# Nanobody variants against the TrpR like protein YerC/YecD

The target was the TrpR like protein YerC/YecD from the Bacteroidota/Chlorobiota group.

Target sequence: MRKPAPRDIDNLYAAVLELGSIDDCRRFFRDLLTENEIAEFSERWKAARMLAGGSSYAEIARVTGLSSRTIARVGRWLKQGKGGYAMMLQKFARSPRSTP

Starting nanobody, numbered sequentially along the chain: EVQLVESGGGLVQPGGSLRLSCAASGFTFDKHFMYWVRQAPGKGLEWVATIGFDNKRKYYVDSVKGRFTISRDNAKKSLYLQMNSLRAEDTAVYYCARISPNEDFYSSGHAYLAYRGQGTLVTVSS

This is the structural model for those sequences.
């Protein structure tokens, strides 16, 4: 597959920014991604949250079904990546959940 | 039992400095991202800073960038916040916090930072 133009990548990001609800996300990502890709992305996000919270690789593997190699890769990006996992974790820290 | 104890708050004039400390016990400190959050009078919690497992990866809310420095000493199980060039809007109770590992972020909201201490008051007043 050819490498996409940078503006096509930014157009994808622009589309993601327009998602305004859980339902919008379910619809767009189900059309864009395979079921396996959605599952893998959700488990990587869960692993990132669990790693930042001190969970062991063994516990993360049990809960997510991810290999230790995948968990280690998530951990590397959590530590030395572009800050995307850390940024998203802090956004949830600032947004108190509304419960009836 | 997990404990986080904040200290170092006080009354300071605008432009002044304070250094906050947080003593951690009851968990494997070096395996946790650590956070400073604050609560101004009559307002909700605001995230201030995040530090990864060591002193290499640090993240700040825009309003404190360049003025505050988060750091940690894993051997002493301690978290720090150096606050310089303080402003009246920095007046708040400051808490150190860690992630709860079992939280569902979609339905839990702030519950995933439920482990925090009793806080230390910083008052910036002319």
């Amino acid at each position: 597959m050819r490498k996409p133009a940078p503006r096509d990548i930014d157009n994808l990001y622009a589309a993601v920014l327009e998602l305004g609800s859980i339902d919008d996300c379910r619809r767009f990502f189900r059309d864009l991604l395979t079921e396996n890709e959605i599952a893998e992305f959700s488990e990587r996000w869960k692993a990132a949250r669990m790693l930042a919270g001190g969970s062991s690789y063994a516990e993360i593997a049990r809960v997510t079904g991810l290999s230790s190699r995948t968990i280690a890769r998530v951990g590397r990006w959590l530590k030395q990546g572009k800050g995307g996992y850390a940024m998203m974790l802090q956004k949830f820290a600032r947004s108190p959940r509304s419960t009836p | 039992e997990v404990q986080l104890v904040e200290s170092g708050g006080g009354l300071v004039q605008p432009g002044g400095s304070l250094r906050l400390s947080c003593a951690a016990s009851g968990f494997t400190f070096d395996k946790h991202f650590m956070y400073w959050v604050r609560q101004a009078p009559g307002k909700g919690l605001e995230w201030v800073a995040t530090i990864g497992f060591d002193n290499k990866r640090k993240y700040y809310v825009d309003s404190v960038k360049g003025r505050f420095t988060i750091s940690r000493d894993n051997a002493k199980k301690s978290l720090y916040l150096q606050m310089n060039s303080l402003r009246a809007e920095d007046t708040a109770v400051y808490y150190c916090a860690r992630i709860s590992p079992n939280e569902d972020f979609y339905s839990s909201g702030h519950a995933y930072l439920a482990y925090r201490g009793q806080g230390t008051l910083v008052t910036v007043s002319s």

Every structure and outcome below reflects a computed view of the interface, not a laboratory measurement.

## CDR3 and its neighbours

The first design, I99L+Y106A, was predicted to bind on par with the starting nanobody, which remained the working design. In CDR3, L99 kept the contacts of I99 with target A52 and G53 but lost L89, and A106 gave up the tyrosine's contact with target I22. Neither lost contact appeared essential in this setting.

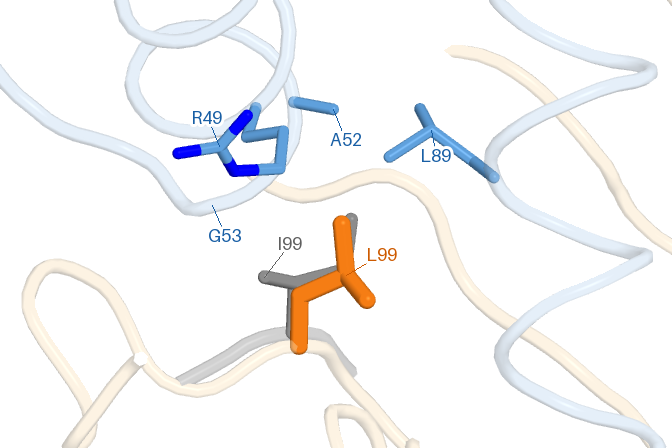
I99L near target A52, G53 and L89, with the old side chain gray, the new one orange and target residues blue. These views use one predicted model apiece and draw its polar contacts as dashes; only those that persist from model to model count as bonds in the text.

P101Y was expected to leave affinity intact and was not kept. The proline had only grazed target M50, G53 and S55, whereas the tyrosine lay against K46 and M50. The added packing brought no evident advantage.

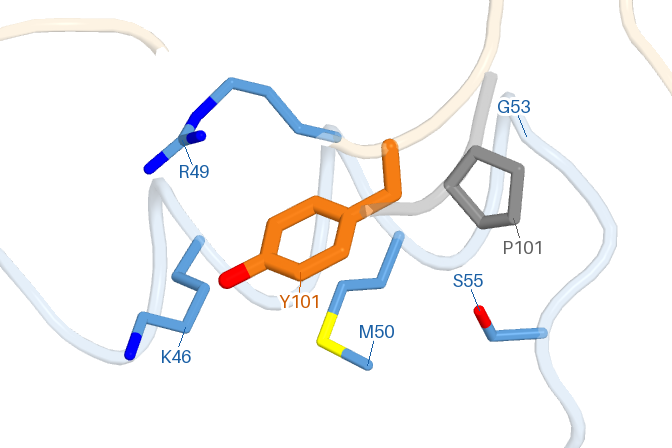
P101Y beside target K46, M50, G53 and S55.

For T50V+L113I, the predicted binding outlook was negative. T50 in CDR2 had been at the edge of target Q90, and L113 had rested on target A93. The variant could not be placed reliably on the target, so its contacts offered no explanation.

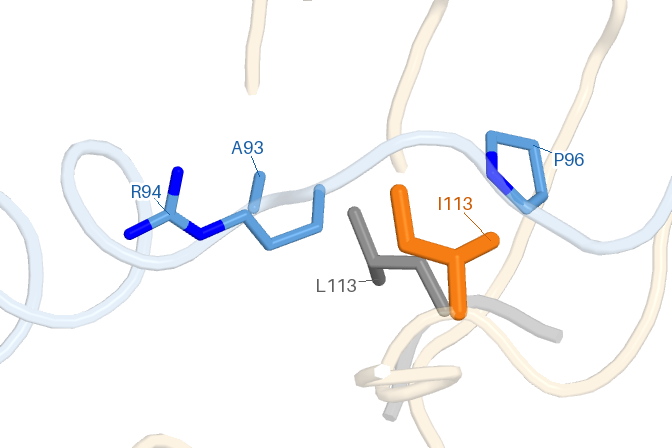
L113I beside target A93, R94 and P96.

After F105Y+Y112F, modelled binding improved, and this became the working design. With a hydroxyl added, residue 105 moved from target W45, R49 and F92 to I22, which binder Y106 no longer touched. With its hydroxyl removed, residue 112 kept target F92 and also reached L89. A wholly nonpolar ring may suit that hydrophobic stretch of helix, although neither change was tested alone.

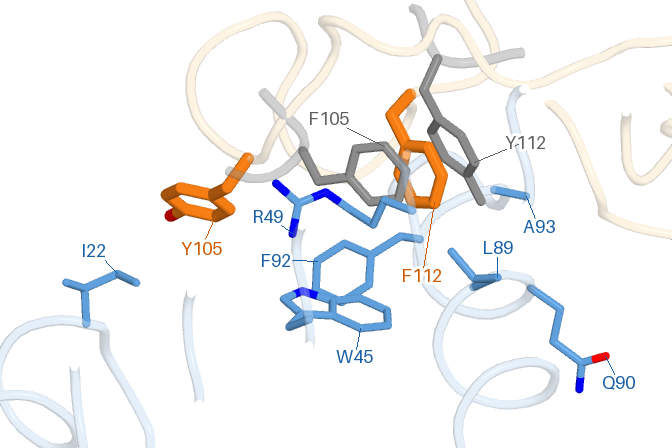
F105Y+Y112F among target I22, W45, R49, L89 and F92.

## Side chains around target A52, L78 and F92

F53I+L113I gave a large predicted loss relative to the working design. The ring of F53 in CDR2 had covered target A52, L78 and K79, and the variant had no dependable pose. A smaller, branched side chain may fail to span that surface, but L113I had now appeared in two unfavorable designs and could share the blame.

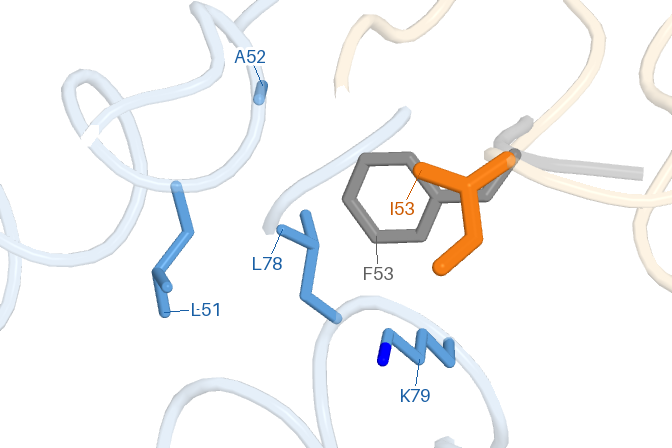
F53I beside target L51, A52, L78 and K79.

H32E+F112H was predicted to be strongly detrimental. H32 in CDR1 had lain along target G53 and G54 and hydrogen-bonded to the G53 backbone, while F112 had met target L89 and F92. No credible complex emerged. A negative charge near the target backbone, or a polar ring on a hydrophobic patch, could have been costly.

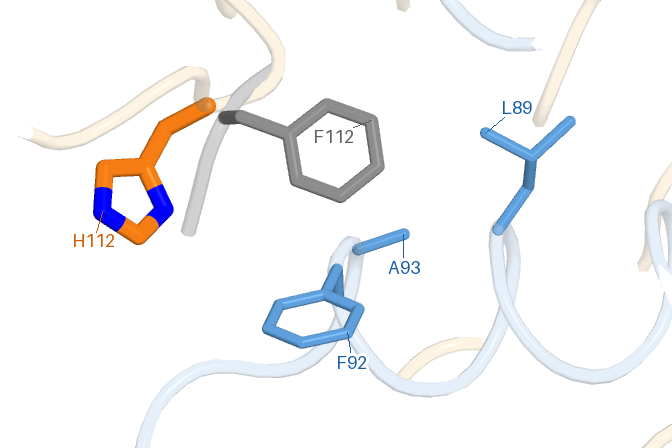
F112H, laid onto the earlier design's pose, near target L89, F92 and A93.

With F33N+F112M, the binder was modelled as far looser than the working design, and its position was uncertain. F33 had formed a backbone-to-backbone hydrogen bond with target A52 and packed against A52 and L78. Asparagine could in principle keep that bond, so the loss of aromatic packing at one or both positions seemed the likelier cause.

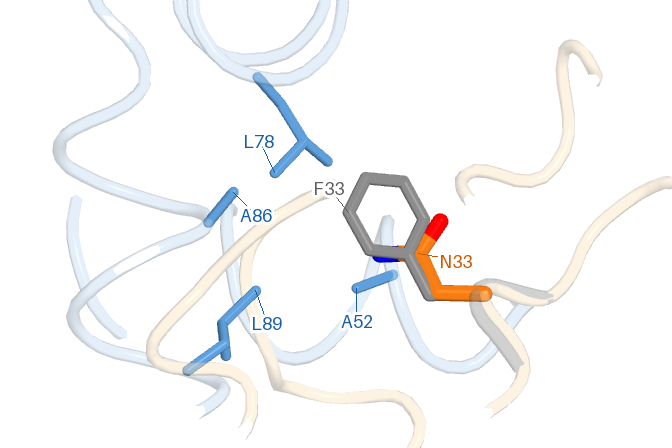
F33N, laid onto the earlier design's pose, near target A52, L78, A86 and L89.

I99V+Y105H was expected to lower affinity sharply. I99 had contacted target G53 and L89, and Y105 had contacted target I22. Both replacements were smaller and may have left nonpolar surface uncovered, but there was no trustworthy pose to confirm it.

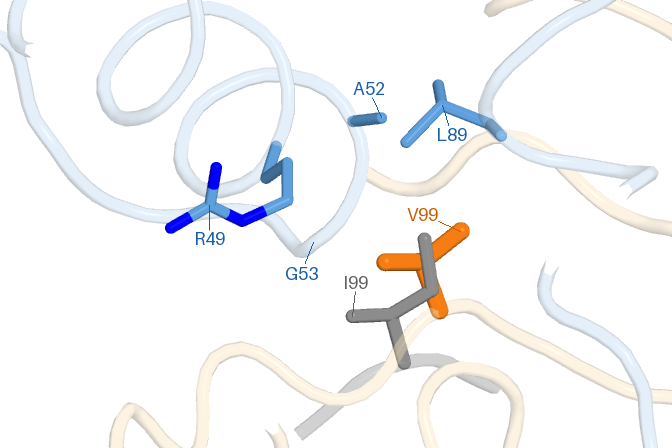
I99V near target R49, A52, G53 and L89.

The computed outlook for F33V+F53L was strongly negative, again without a well-defined complex. Both phenylalanines had pressed against target A52 and L78. Because the replacements were also nonpolar, the result suggested that ring size or shape mattered at one or both positions, beyond hydrophobicity alone.

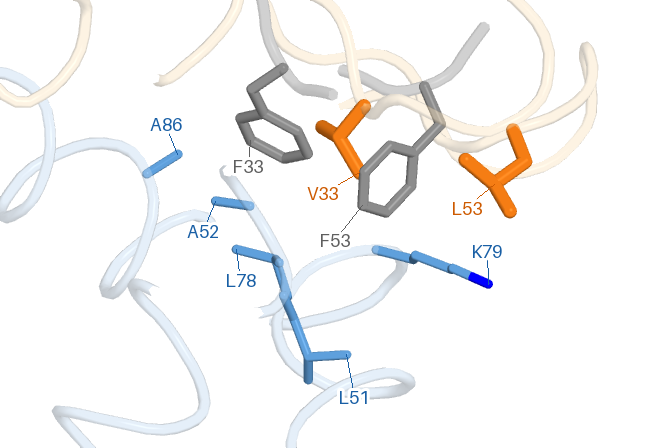
F33V+F53L around target A52, L78, K79 and A86.

After H32L+F112L, predicted binding deteriorated. L32 still touched target G53 but lost the hydrogen bond and the G54 contact, while L112 kept target F92 and traded L89 for A93. Elsewhere, binder Y105 moved from target I22 to R49 and F92, binder Y59 gained target Q90, and binder R57 stopped packing against target K79. The missing hydrogen bond, which a leucine side chain cannot make, was one plausible cost among several.

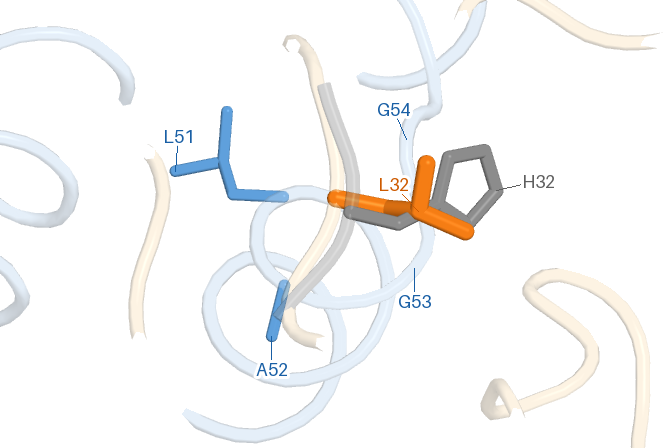
H32L beside target A52, G53 and G54.

## CDR2 near target L78 and A86

R57Q+Y59I gave a predicted gain and became the working design. R57 had hydrogen-bonded to the backbone of target K79, Q80 and G81. The shorter Q57 bonded to the L78 backbone instead and touched A86, which I59 contacted as Y59 had. The pose also shifted: binder P101 met target G53, binder F112 reached target A93, and binder Y106 hydrogen-bonded to target R26. The benefit may therefore have come partly from a better seating of CDR3.

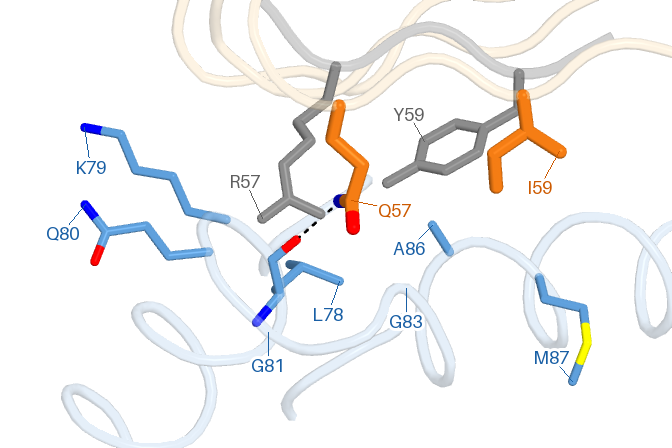
R57Q+Y59I beside target L78, K79, Q80, G81 and A86.

Q57Y was predicted to be detrimental to binding. The tyrosine lay against target G83 and A86, but the hydrogen bond to the L78 backbone was gone. This isolated change suggested that bonding to the target backbone was worth more here than extra ring packing.

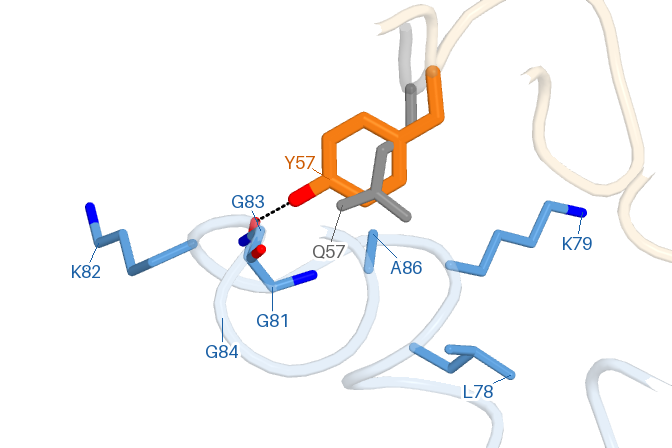
Q57Y near target L78, G83 and A86.

The Q57L+D104F binder was modelled as much looser than the working design. L57 kept target A86 but could not hydrogen-bond to L78, and residue 104 stayed marginal, brushing target K46 instead of R49 and F92. The pose moved, separating binder P101, Y105 and Y106 from target G53, I22 and R26, respectively. This fitted a need for a backbone hydrogen bond at position 57, although D104F may have contributed.

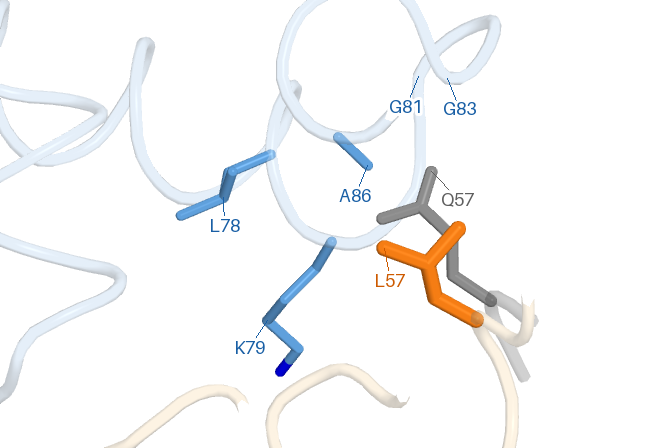
Q57L near target L78, K79 and A86.

## CDR3 and the aromatic contacts

F53V+Y105W was expected to reduce affinity greatly. V53 retained only target K79, losing L51, A52 and L78. W105 left target I22 for R49, L89 and F92, while binder P101 lost target G53 and binder Y106 lost its bond to target R26. Both the thinner CDR2 packing and the rearranged CDR3 could have been responsible.

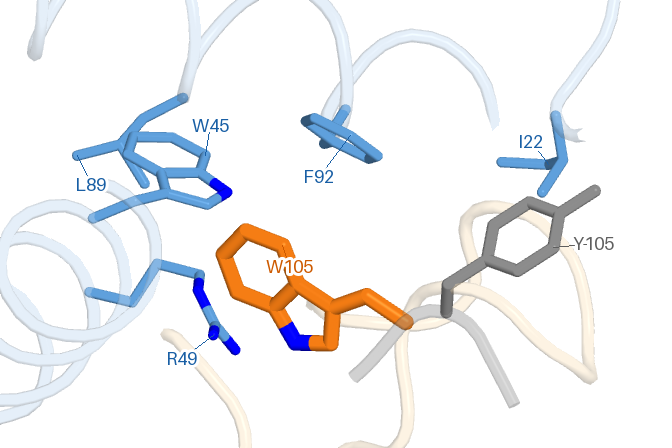
Y105W among target I22, R49, L89 and F92.

For Y105I alone, the predicted outlook was negative. The isoleucine left target I22 for W45, R49 and F92, where the original phenylalanine had sat. Binder Y106 exchanged its bond to target R26 for contact with I22, and binder P101 lost target G53. New contacts from binder Y35 and W47 to target A93 did not make up the difference. Tyrosine at 105 may hold the loop in a more favorable arrangement.

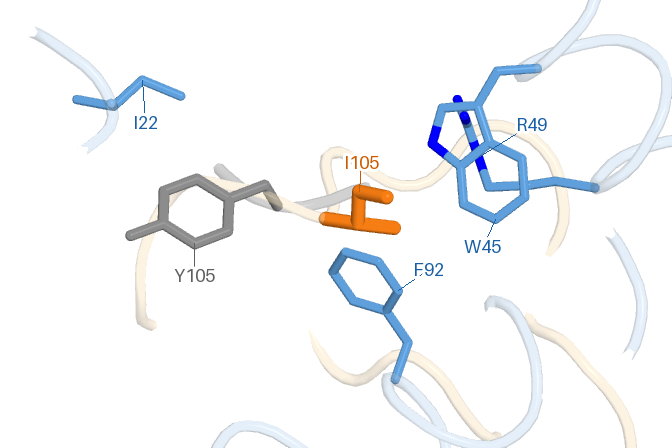
Y105I among target I22, W45, R49 and F92.

After H110Y, modelled binding remained comparable, and the change was not kept. The histidine had only skimmed target R94, S95 and P96, where a helix gives way to the C-terminal tail. Tyrosine packed more fully against the same residues, with no clear benefit.

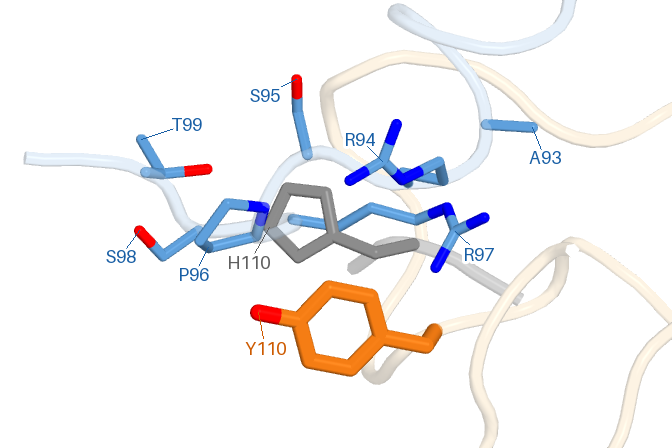
H110Y beside target R94, S95 and P96.

F33E+Y106E produced a large computed loss and no reliable placement. F33 had been surrounded by target A52, L78, A86 and L89, and Y106 had hydrogen-bonded to target R26. Glutamate might pair with that arginine, but burying a charge in the nonpolar site at position 33 was probably costly. The two effects were not separated.

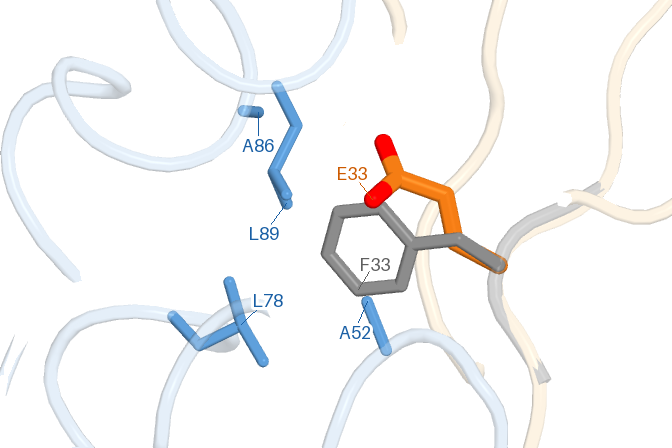
F33E, laid onto the earlier design's pose, among target A52, L78, A86 and L89.

H110W was predicted to be beneficial and was carried forward. Where histidine had made only glancing contact, tryptophan settled against target R94. Binder Q57 also gained a hydrogen bond to the target K79 backbone, and binder F112 reached target R49. A broad indole ring suits an arginine side chain, but tyrosine had also contacted R94 without a gain, so the larger ring or the distant adjustments may have made the difference.

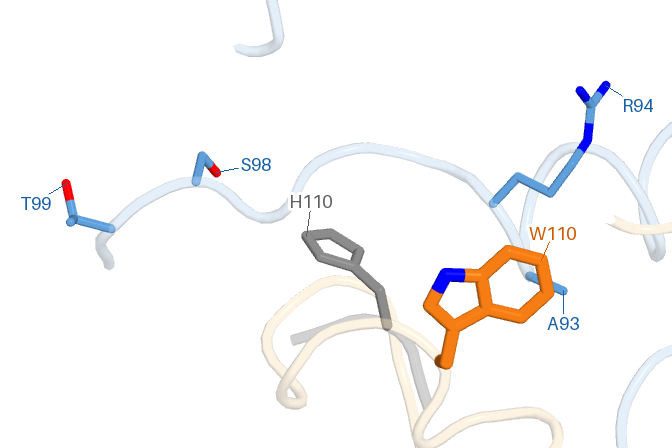
H110W near target A93, R94, S98 and T99.

## The whole interface

The best design carried R57Q+Y59I+F105Y+H110W+Y112F. It was predicted to bind far better than the starting nanobody, with moderate confidence in the modelled interface.

Final sequence: EVQLVESGGGLVQPGGSLRLSCAASGFTFDKHFMYWVRQAPGKGLEWVATIGFDNKQKIYVDSVKGRFTISRDNAKKSLYLQMNSLRAEDTAVYYCARISPNEDYYSSGWAFLAYRGQGTLVTVSS

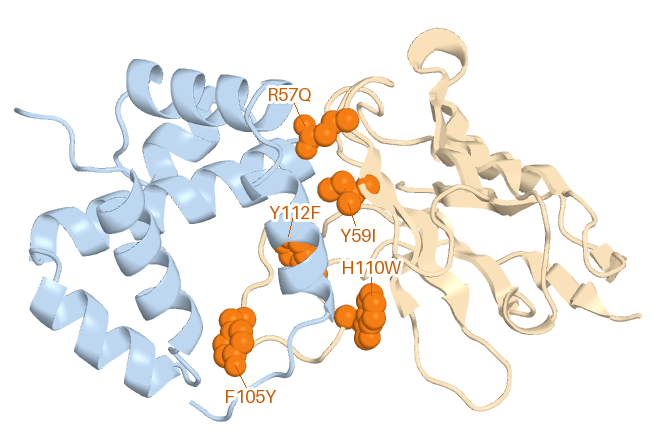
The final complex, with the target pale blue, the binder pale orange and side chains that differ from the start as orange spheres.

The predictions favored an aromatic core, with binder F33 and F53 over target A52 and L78, and binder F112 against target R49, L89, F92 and A93. Next to it, binder K31, H32 and F33 hydrogen-bonded to the target backbone from A52 to G54. Binder W47, I59, I99 and L113 supplied further packing. The evidence for the core came from paired changes, so the share of each residue remained uncertain.

Single changes gave clearer preferences: a glutamine at 57 able to bond to the target backbone around L78, a tyrosine at 105 reaching target I22, and a tryptophan at 110 against target R94. The predictions disfavored designs that replaced the core rings with aliphatic, polar or charged side chains, or that gave up the hydrogen bonds from positions 32 and 57. Added contact alone, as with tyrosine at 57, 101 or 110, was not enough to improve predicted binding.